# Editing a minibinder against Mesotoga dUTP diphosphatase

The target is dUTP diphosphatase from Mesotoga, an enzyme that hydrolyses dUTP to dUMP and pyrophosphate. Its site is a surface of strands and loops, mixing nonpolar and charged residues, which a 94-residue minibinder meets mainly through helices 1 and 3. All structures and binding outcomes described here are computed rather than measured.

Target sequence: MTLYFTDDILVPEHQHFDDGGVDLKTDKDIEISPKELAVVHTGVKAEIPFGYVGLLKDRSSLASMGLMTLGGVIDSGYRGEIKALLLNTGNETLKFNRGDRVVQLIVARIDSTFFLQRGEPRTETDRGDNGFGSTGLKNGKYSLEAR

Starting binder: GREEEEARRLARLLLEFDRLIQALAEVYKDPGRDPDESAEAIEELAERFAEVFDEFMATANPPLRPIGRELREKFQVVMELARERVRELREEAS

Here is the predicted structure of the unmutated complex.
């Protein structure tokens, strides 16, 4: 995925823990009264590869204040500006300044094929995590091979 | 190929969710002059959304199913708000 911007204040910000998740900013000061909607312009355009979809998601800090992101499905053919439709479900007016982070963009693969394989995954990883491995019967009885 | 056709179908279903959420938001924002027409529109959108949801859940691979559930939850929040606004408008008209 490639994100395009022309205004430095509107540059998308990566989240450290999200694969492909980025924060998008409002291009103008906005004020959203309780129970009202606002359309937010992000000043960002995307090239999303075929087989993937862009999804606008709530930022958790803003969701706790009642801000809900409505819709926000961005297909691989869309080349326009990313806009967010925001609803204030709370009881207090929400105010944002130009450049404030208001929504997340994630990219999801929509043509994912799952292969089912009996057994356990291979344990040769850098992480070596065995979150459920404390029960030896599950981990010690089977071997897993990539297929 | 078949994988490409599946991706296109799932993308269309996700876009239809988005379209229906936006349509419901429009009814909520401006329910029109006749609250009965708005009430009918809300219920028609809800019926269509349920159909799209069922098709999406039957088609989508397991990792995509939470996306459908999230969109349904958001639709339900807007639907409740829209129904409440219609009730208020009917009360004011009587």
């Amino acid at each position: 995925m490639t994100l395009y911007f022309t205004d430095d204040i509107l540059v998308p910000e990566h989240q450290h823990f999200d694969d492909g998740g980025v924060d998008l900013k409002t291009d103008k000061d906005i004020e959203i009264s309780p129970k009202e909607l606002a359309v937010v312009h992000t000043g960002v355009k995307a090239e999303i590869p075929f087989g993937y979809v862009g999804l606008l998601k709530d930022r958790s800090s803003l969701a706790s204040m009642g801000l809900m992101t409505l819709g926000g499905v961005i297909d691989s053919g869309y080349r326009g500006e990313i806009k967010a439709l925001l609803l204030n479900t709370g009881n207090e007016t929400l105010k944002f300044n130009r450049g404030d982070r208001v929504v997340q963009l994630i990219v999801a693969r929509i043509d994912s094929t799952f292969f089912l394989q009996r057994g356990e995954p291979r344990t040769e990883t850098d992480r070596g995590d065995n979150g459920f491995g404390s029960t030896g019967l599950k981990n010690g009885k089977y071997s897993l091979e990539a297929r | 190929g078949r994988e490409e056709e599946e991706a296109r179908r799932l993308a269309r279903l996700l876009l239809e969710f988005d379209r229906l959420i936006q349509a419901l938001a429009e009814v909520y924002k401006d329910p029109g002059r006749d609250p009965d027409e708005s009430a009918e529109a809300i219920e028609e959108l809800a019926e269509r959304f349920a159909e799209v949801f069922d098709e999406f859940m039957a088609t989508a691979n397991p990792p995509l199913r939470p996306i459908g559930r999230e969109l349904r939850e958001k639709f339900q929040v807007v639907m409740e708000l829209a129904r409440e606004r219609v009730r208020e408008l009917r009360e004011e008209a009587s």

Each mutant is built on and compared with the current lead, initially the starting binder. Target residues are labelled as such; all others belong to the binder.

## A to W at position 7, L to F at position 10

In helix 1, A7 rests against target I110 and D111, while L10 grazes target I110. With these edits, predicted binding gets worse. W7 meets target F50 instead, R8 loses that contact, and F10 touches target I110 and S112. The indole may be too large for the space alanine occupies.

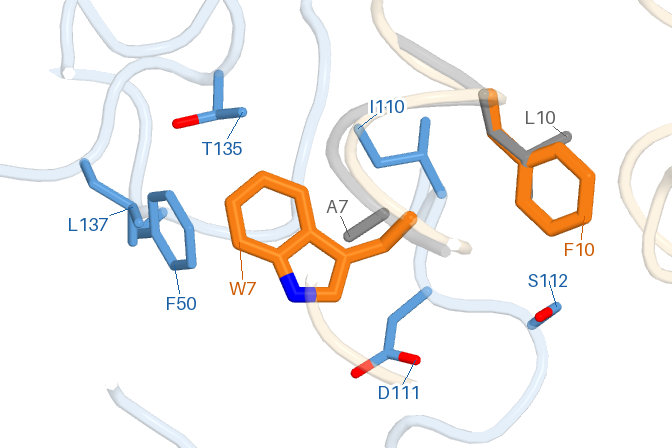
Edits at positions 7 (A to W) and 10 (L to F) near target F50, I110, D111 and S112, with the old binder overlaid on the new pose, old side chains gray, new ones orange and target residues blue. These views use one predicted model apiece and draw its polar contacts as dashes; the text counts only contacts that most of the models share.

## L to S at position 15, P to V at 62, V to A at 77, L to H at 81

L15 covers target V73 and D75, while P62, V77 and L81 touch target F114, M68 and L87, respectively. Carrying these edits, the binder is expected to attach far less firmly. S15 hydrogen-bonds to target D75, V62 disengages, and A77 and H81 keep their partners. One polar bond probably cannot repay the lost nonpolar surface.

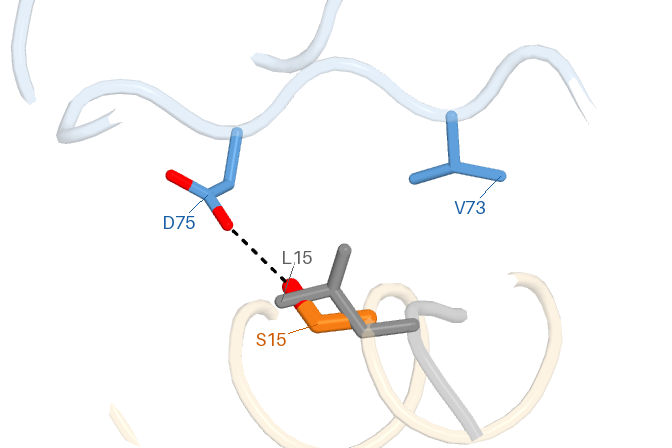
L to S at position 15, with target V73 and D75.

## E to D at position 3, Q to M at position 22

E3 skims target D111 and T113, and Q22 skims target L85. Modelled in complex, this mutant seems about equal to the current lead and is not kept. D3 has no stable partner and M22 settles against target L85, with gains and losses elsewhere perhaps cancelling.

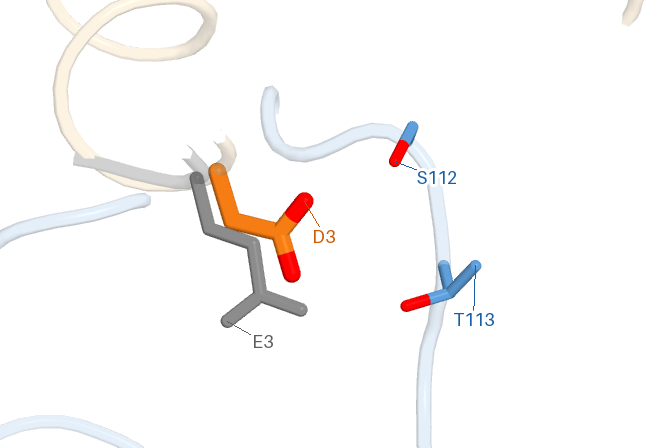
E to D at position 3, with target S112 and T113.

## E to R at position 4, L to V at 10, A to Q at 11, D to L at 18

E4 contacts target F50; L10 and A11 brush target I110. D18 lies against target G71 and V73 and hydrogen-bonds to the target G72 backbone. With these edits present, the predicted hold loosens. R4 retains target F50, V10 and Q11 meet target I110, and Q11 reaches target D75. L18 preserves the packing but loses the hydrogen bond, a plausible cost.

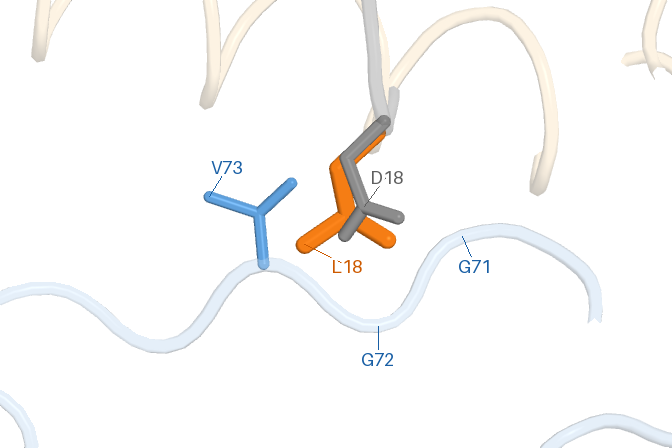
D to L at position 18, with target G71, G72 and V73.

## E to W at position 4, A to I at 11, L to T at 15, K to V at 74

E4, A11 and L15 face target F50, I110 and V73, respectively. K74, in helix 3, forms a salt bridge with target D58, touches target M68 and bonds to the target T69 backbone. The edits appear severely detrimental to predicted binding. No reliable binding mode emerges, possibly in part because valine cannot supply lysine's polar links.

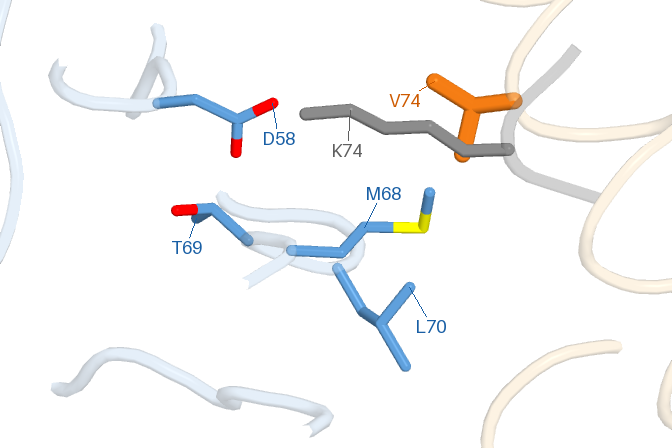
K to V at position 74, overlaid on the earlier pose, with target D58, M68, T69 and L70.

## L to T at position 14, N to F at 61, E to V at 70, R to Y at 85

L14 touches target V53, loop residue N61 bonds to the target S112 backbone, and E70 and R85 form salt bridges with target K57 and E36. Here, predicted binding gets far worse. The binder's placement is uncertain, so blaming the removal of three polar links remains conjecture.

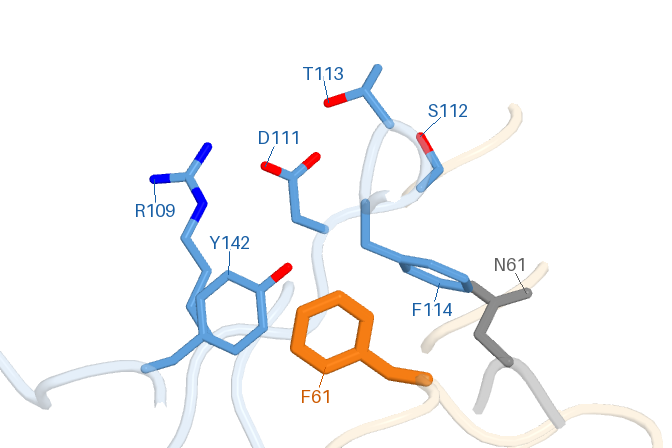
N to F at position 61, with target S112, T113 and F114.

## R to V at position 8, D to Q at 18, Y to W at 28, E to S at 70

R8 touches target F50, D18 and Y28 bond to the backbone of target G72 and K35, and E70 pairs with target K57. This mutant is predicted to attach much less firmly. V8 keeps its partner and Q18 adds a backbone bond to target V73. W28 packs more broadly but loses tyrosine's bond, S70 disengages, and N61's bond disappears. These polar losses probably outweigh the gains.

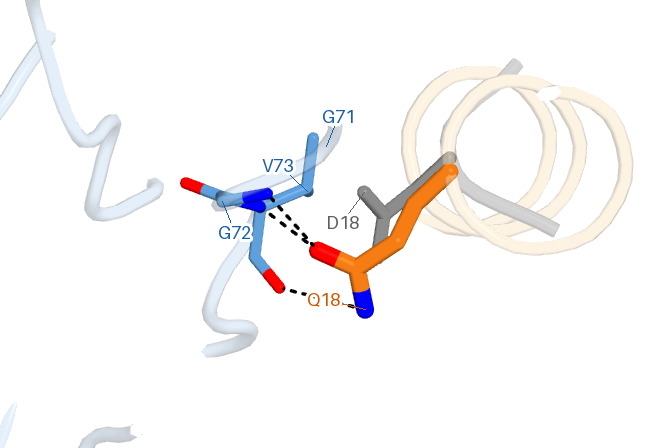
D to Q at position 18, with target G71, G72 and V73.

## L to I at positions 14 and 15, D to S at 18, L to F at 64

L14, L15 and L64 contact target V53, V73 and I110, while D18 bonds to target G72. The modelled mutant seems a far weaker binder. I14 switches to target V73, I15 keeps only target D75, S18 bonds to the target G71 backbone, and F64 adds target R109. N61 and I67 lose their contacts. Isoleucine, branched near the backbone, may fit less well than leucine.

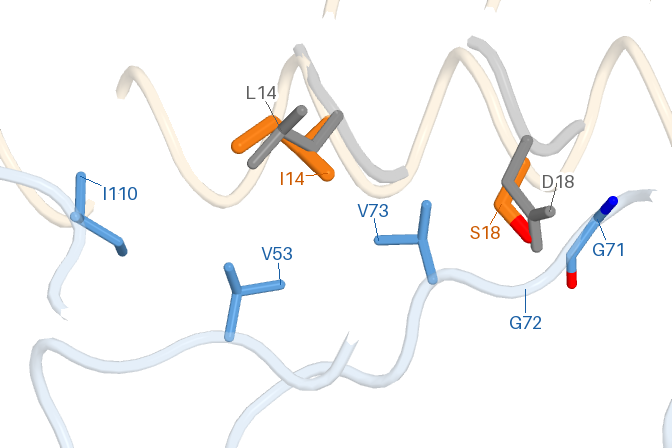
D to S at position 18 and L to I at 14, with target V53, G71, G72 and V73.

## E to S at position 3, L to H at 14, L to I at 15, K to E at 74

E3 is peripheral, the leucines cover target V53 and V73, and K74 pairs with target D58. Given these edits, the computed hold loosens sharply. No trustworthy pose results, though E74 would plausibly repel target D58.

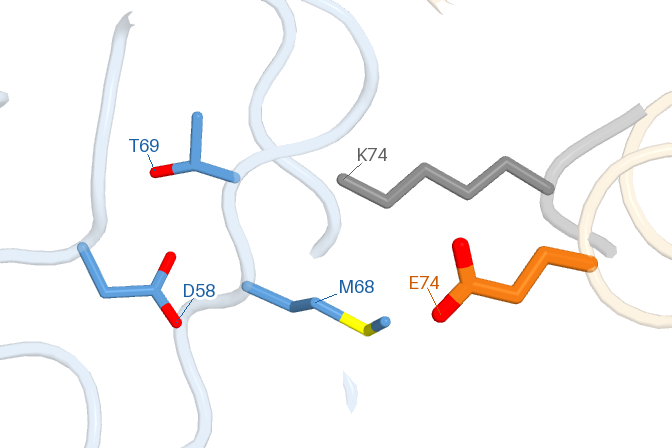
K to E at position 74, with target D58, M68 and T69.

## L to N at position 15, D to N at 18, A to E at 25, E to K at 70

L15 and D18 share target V73, A25 grazes target L37 and L85, and E70 pairs with target K57. The combination appears highly detrimental to predicted binding. Its contacts cannot be assigned with confidence. Polar groups facing nonpolar patches, and lysine facing lysine, may contribute.

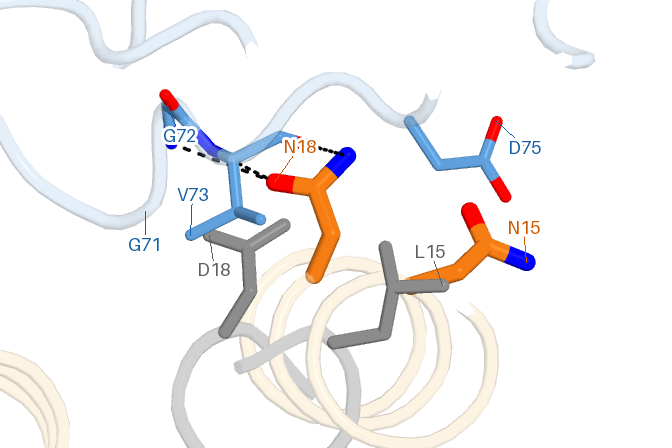
D to N at position 18 and L to N at 15, with target G71, G72, V73 and D75.

## E to H at position 3, V to M at position 78

E3 lightly touches target D111 and T113, and V78 rests on target L70. Predicted binding stays about where it was, and the current lead stands. H3 remains marginal, while the longer M78 also reaches target L37, apparently to little effect.

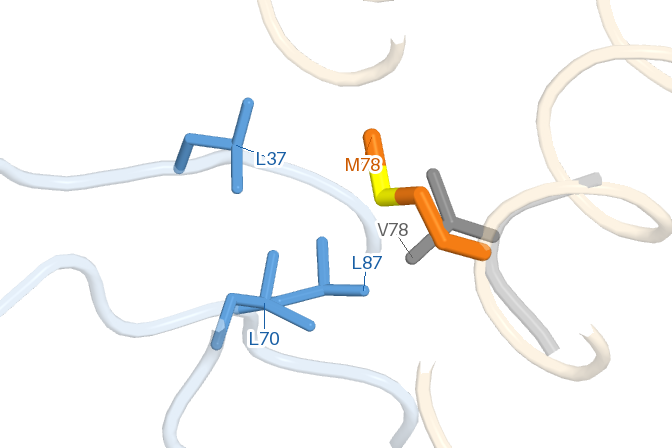
V to M at position 78, with target L37, L70 and L87.

## L to R at position 64, R to T at position 85

L64 sits against target I110, and R85 pairs with target E36. So edited, the binder is expected to attach far less firmly. Its pose is unresolved; placing charge against a nonpolar residue and removing a salt bridge could each be costly.

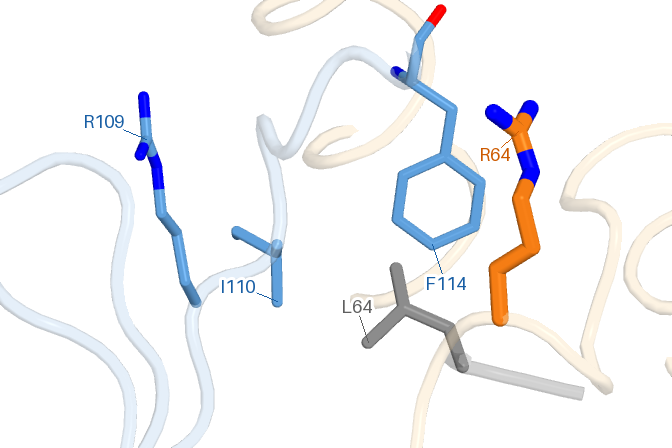
L to R at position 64, overlaid on the earlier pose, with target R109, I110 and F114.

## L to Y at position 15, I to M at position 21

L15 contacts target V73 and D75, and I21 contacts target L70 and G71. In the modelled complex, this mutant seems much weaker. The binder shifts, Y15 finds no lasting contact, and M21 meets target M68 and L70. Tyrosine may be too bulky for leucine's place.

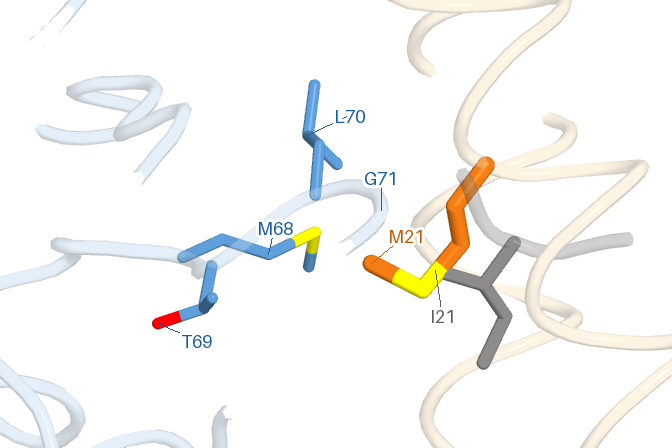
I to M at position 21, with target M68, L70 and G71 and the old binder overlaid on the new pose.

## E to R at positions 3 and 4, A to R at 11, Q to V at 22

E4 touches target F50, while E3, A11 and Q22 only brush target T113, I110 and L85. With these edits present, the predicted hold tightens, and this mutant becomes the current lead.

R11 forms a salt bridge with target D75 and lies against target I110. R3 meets target T113 and A25 gains target L37, whereas R4 and V22 lack stable partners and R8 leaves target F50. Arginine at 11 plausibly helps by combining a long aliphatic stem with a charge that the earlier glutamine lacks, although no mutant isolates it.

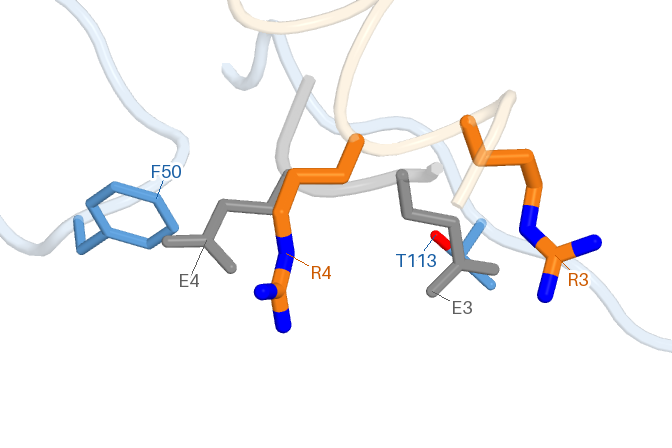
E to R at positions 3 and 4, with target F50 and T113.

## P to E at position 63, L to F at position 71

In helix 3, P63 has no stable target partner and L71 only just reaches target G71 and V73. The pair appears beneficial to predicted binding and joins the current lead. F71 now rests against both residues, its ring probably filling space over the target glycine. E63 still lacks a partner, but replacing proline could affect the helix, so the credit cannot be assigned.

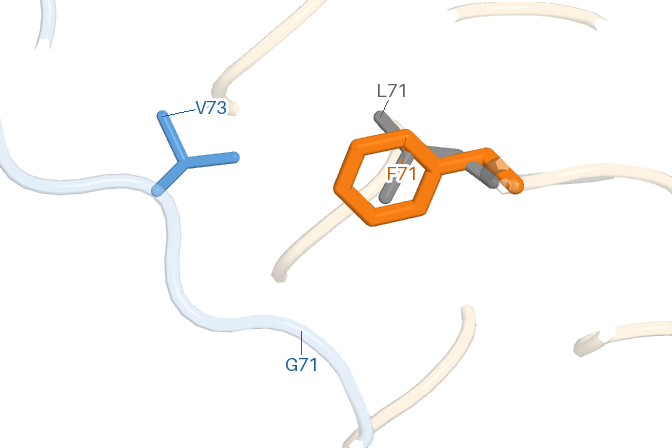
L to F at position 71, with target G71 and V73.

## L to I at positions 14 and 15, V to I at 77, L to R at 81

In the current lead, L14 and L15 share target V73, V77 touches target M68, and L81 touches target K35 and L87. Predicted binding gets far worse, and the edits are dropped. No dependable pose emerges. The isoleucines may fit poorly, and R81 could repel target K35.

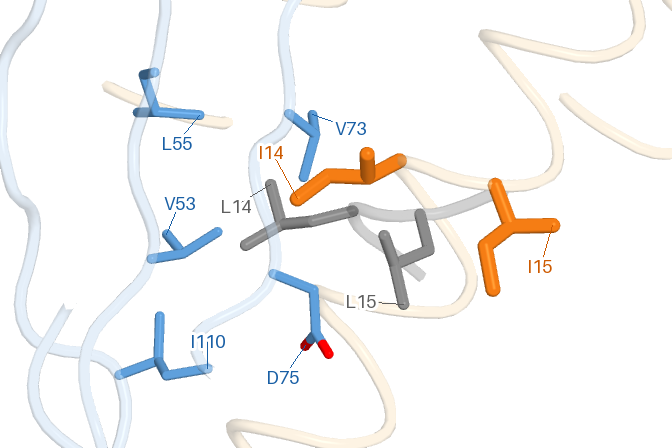
L to I at positions 14 and 15, overlaid on the earlier pose, with target V53, V73 and D75.

## The resulting design and what the target favors

The best design is predicted to bind better than the start. It carries R3, R4, R11, V22, E63 and F71, and its interface is modelled with confidence.

Final binder: GRRREEARRLRRLLLEFDRLIVALAEVYKDPGRDPDESAEAIEELAERFAEVFDEFMATANPELRPIGREFREKFQVVMELARERVRELREEAS

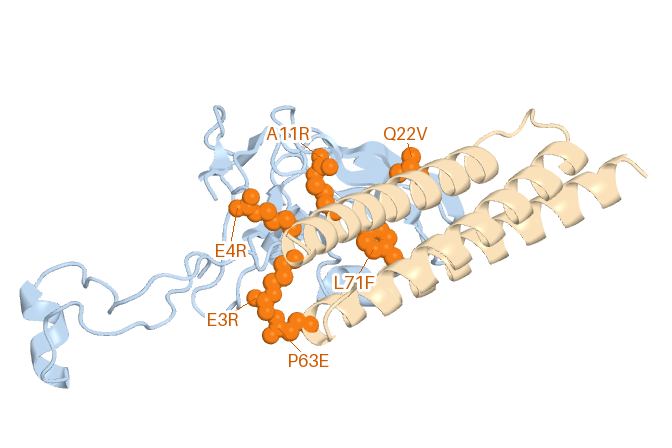
The final complex, with the target pale blue, the binder pale orange and side chains that differ from the start as orange spheres.

The predictions favor nonpolar cover over the target loop from L70 to V73, supplied by L14, L15, I21, V78 and aromatic F71. Around it, L64, I67, V77 and L81 meet target I110, L55, M68 and L87. They also favor complementary charges, with R11, E70 and K74 opposite target D75, K57 and D58, and hydrogen bonds from D18, Y28 and K74 to the target backbone. Positions 3, 22 and 78 tolerate the substitutions tried.

Every mutant that replaces L14, L15, D18, E70 or K74 has weaker predicted binding, though always alongside other edits. With that caveat, the predictions argue against polar, beta-branched or bulky replacements for those leucines, against removing or reversing the charges at 70 and 74, and against adding charge at nonpolar contacts such as 64 and 81.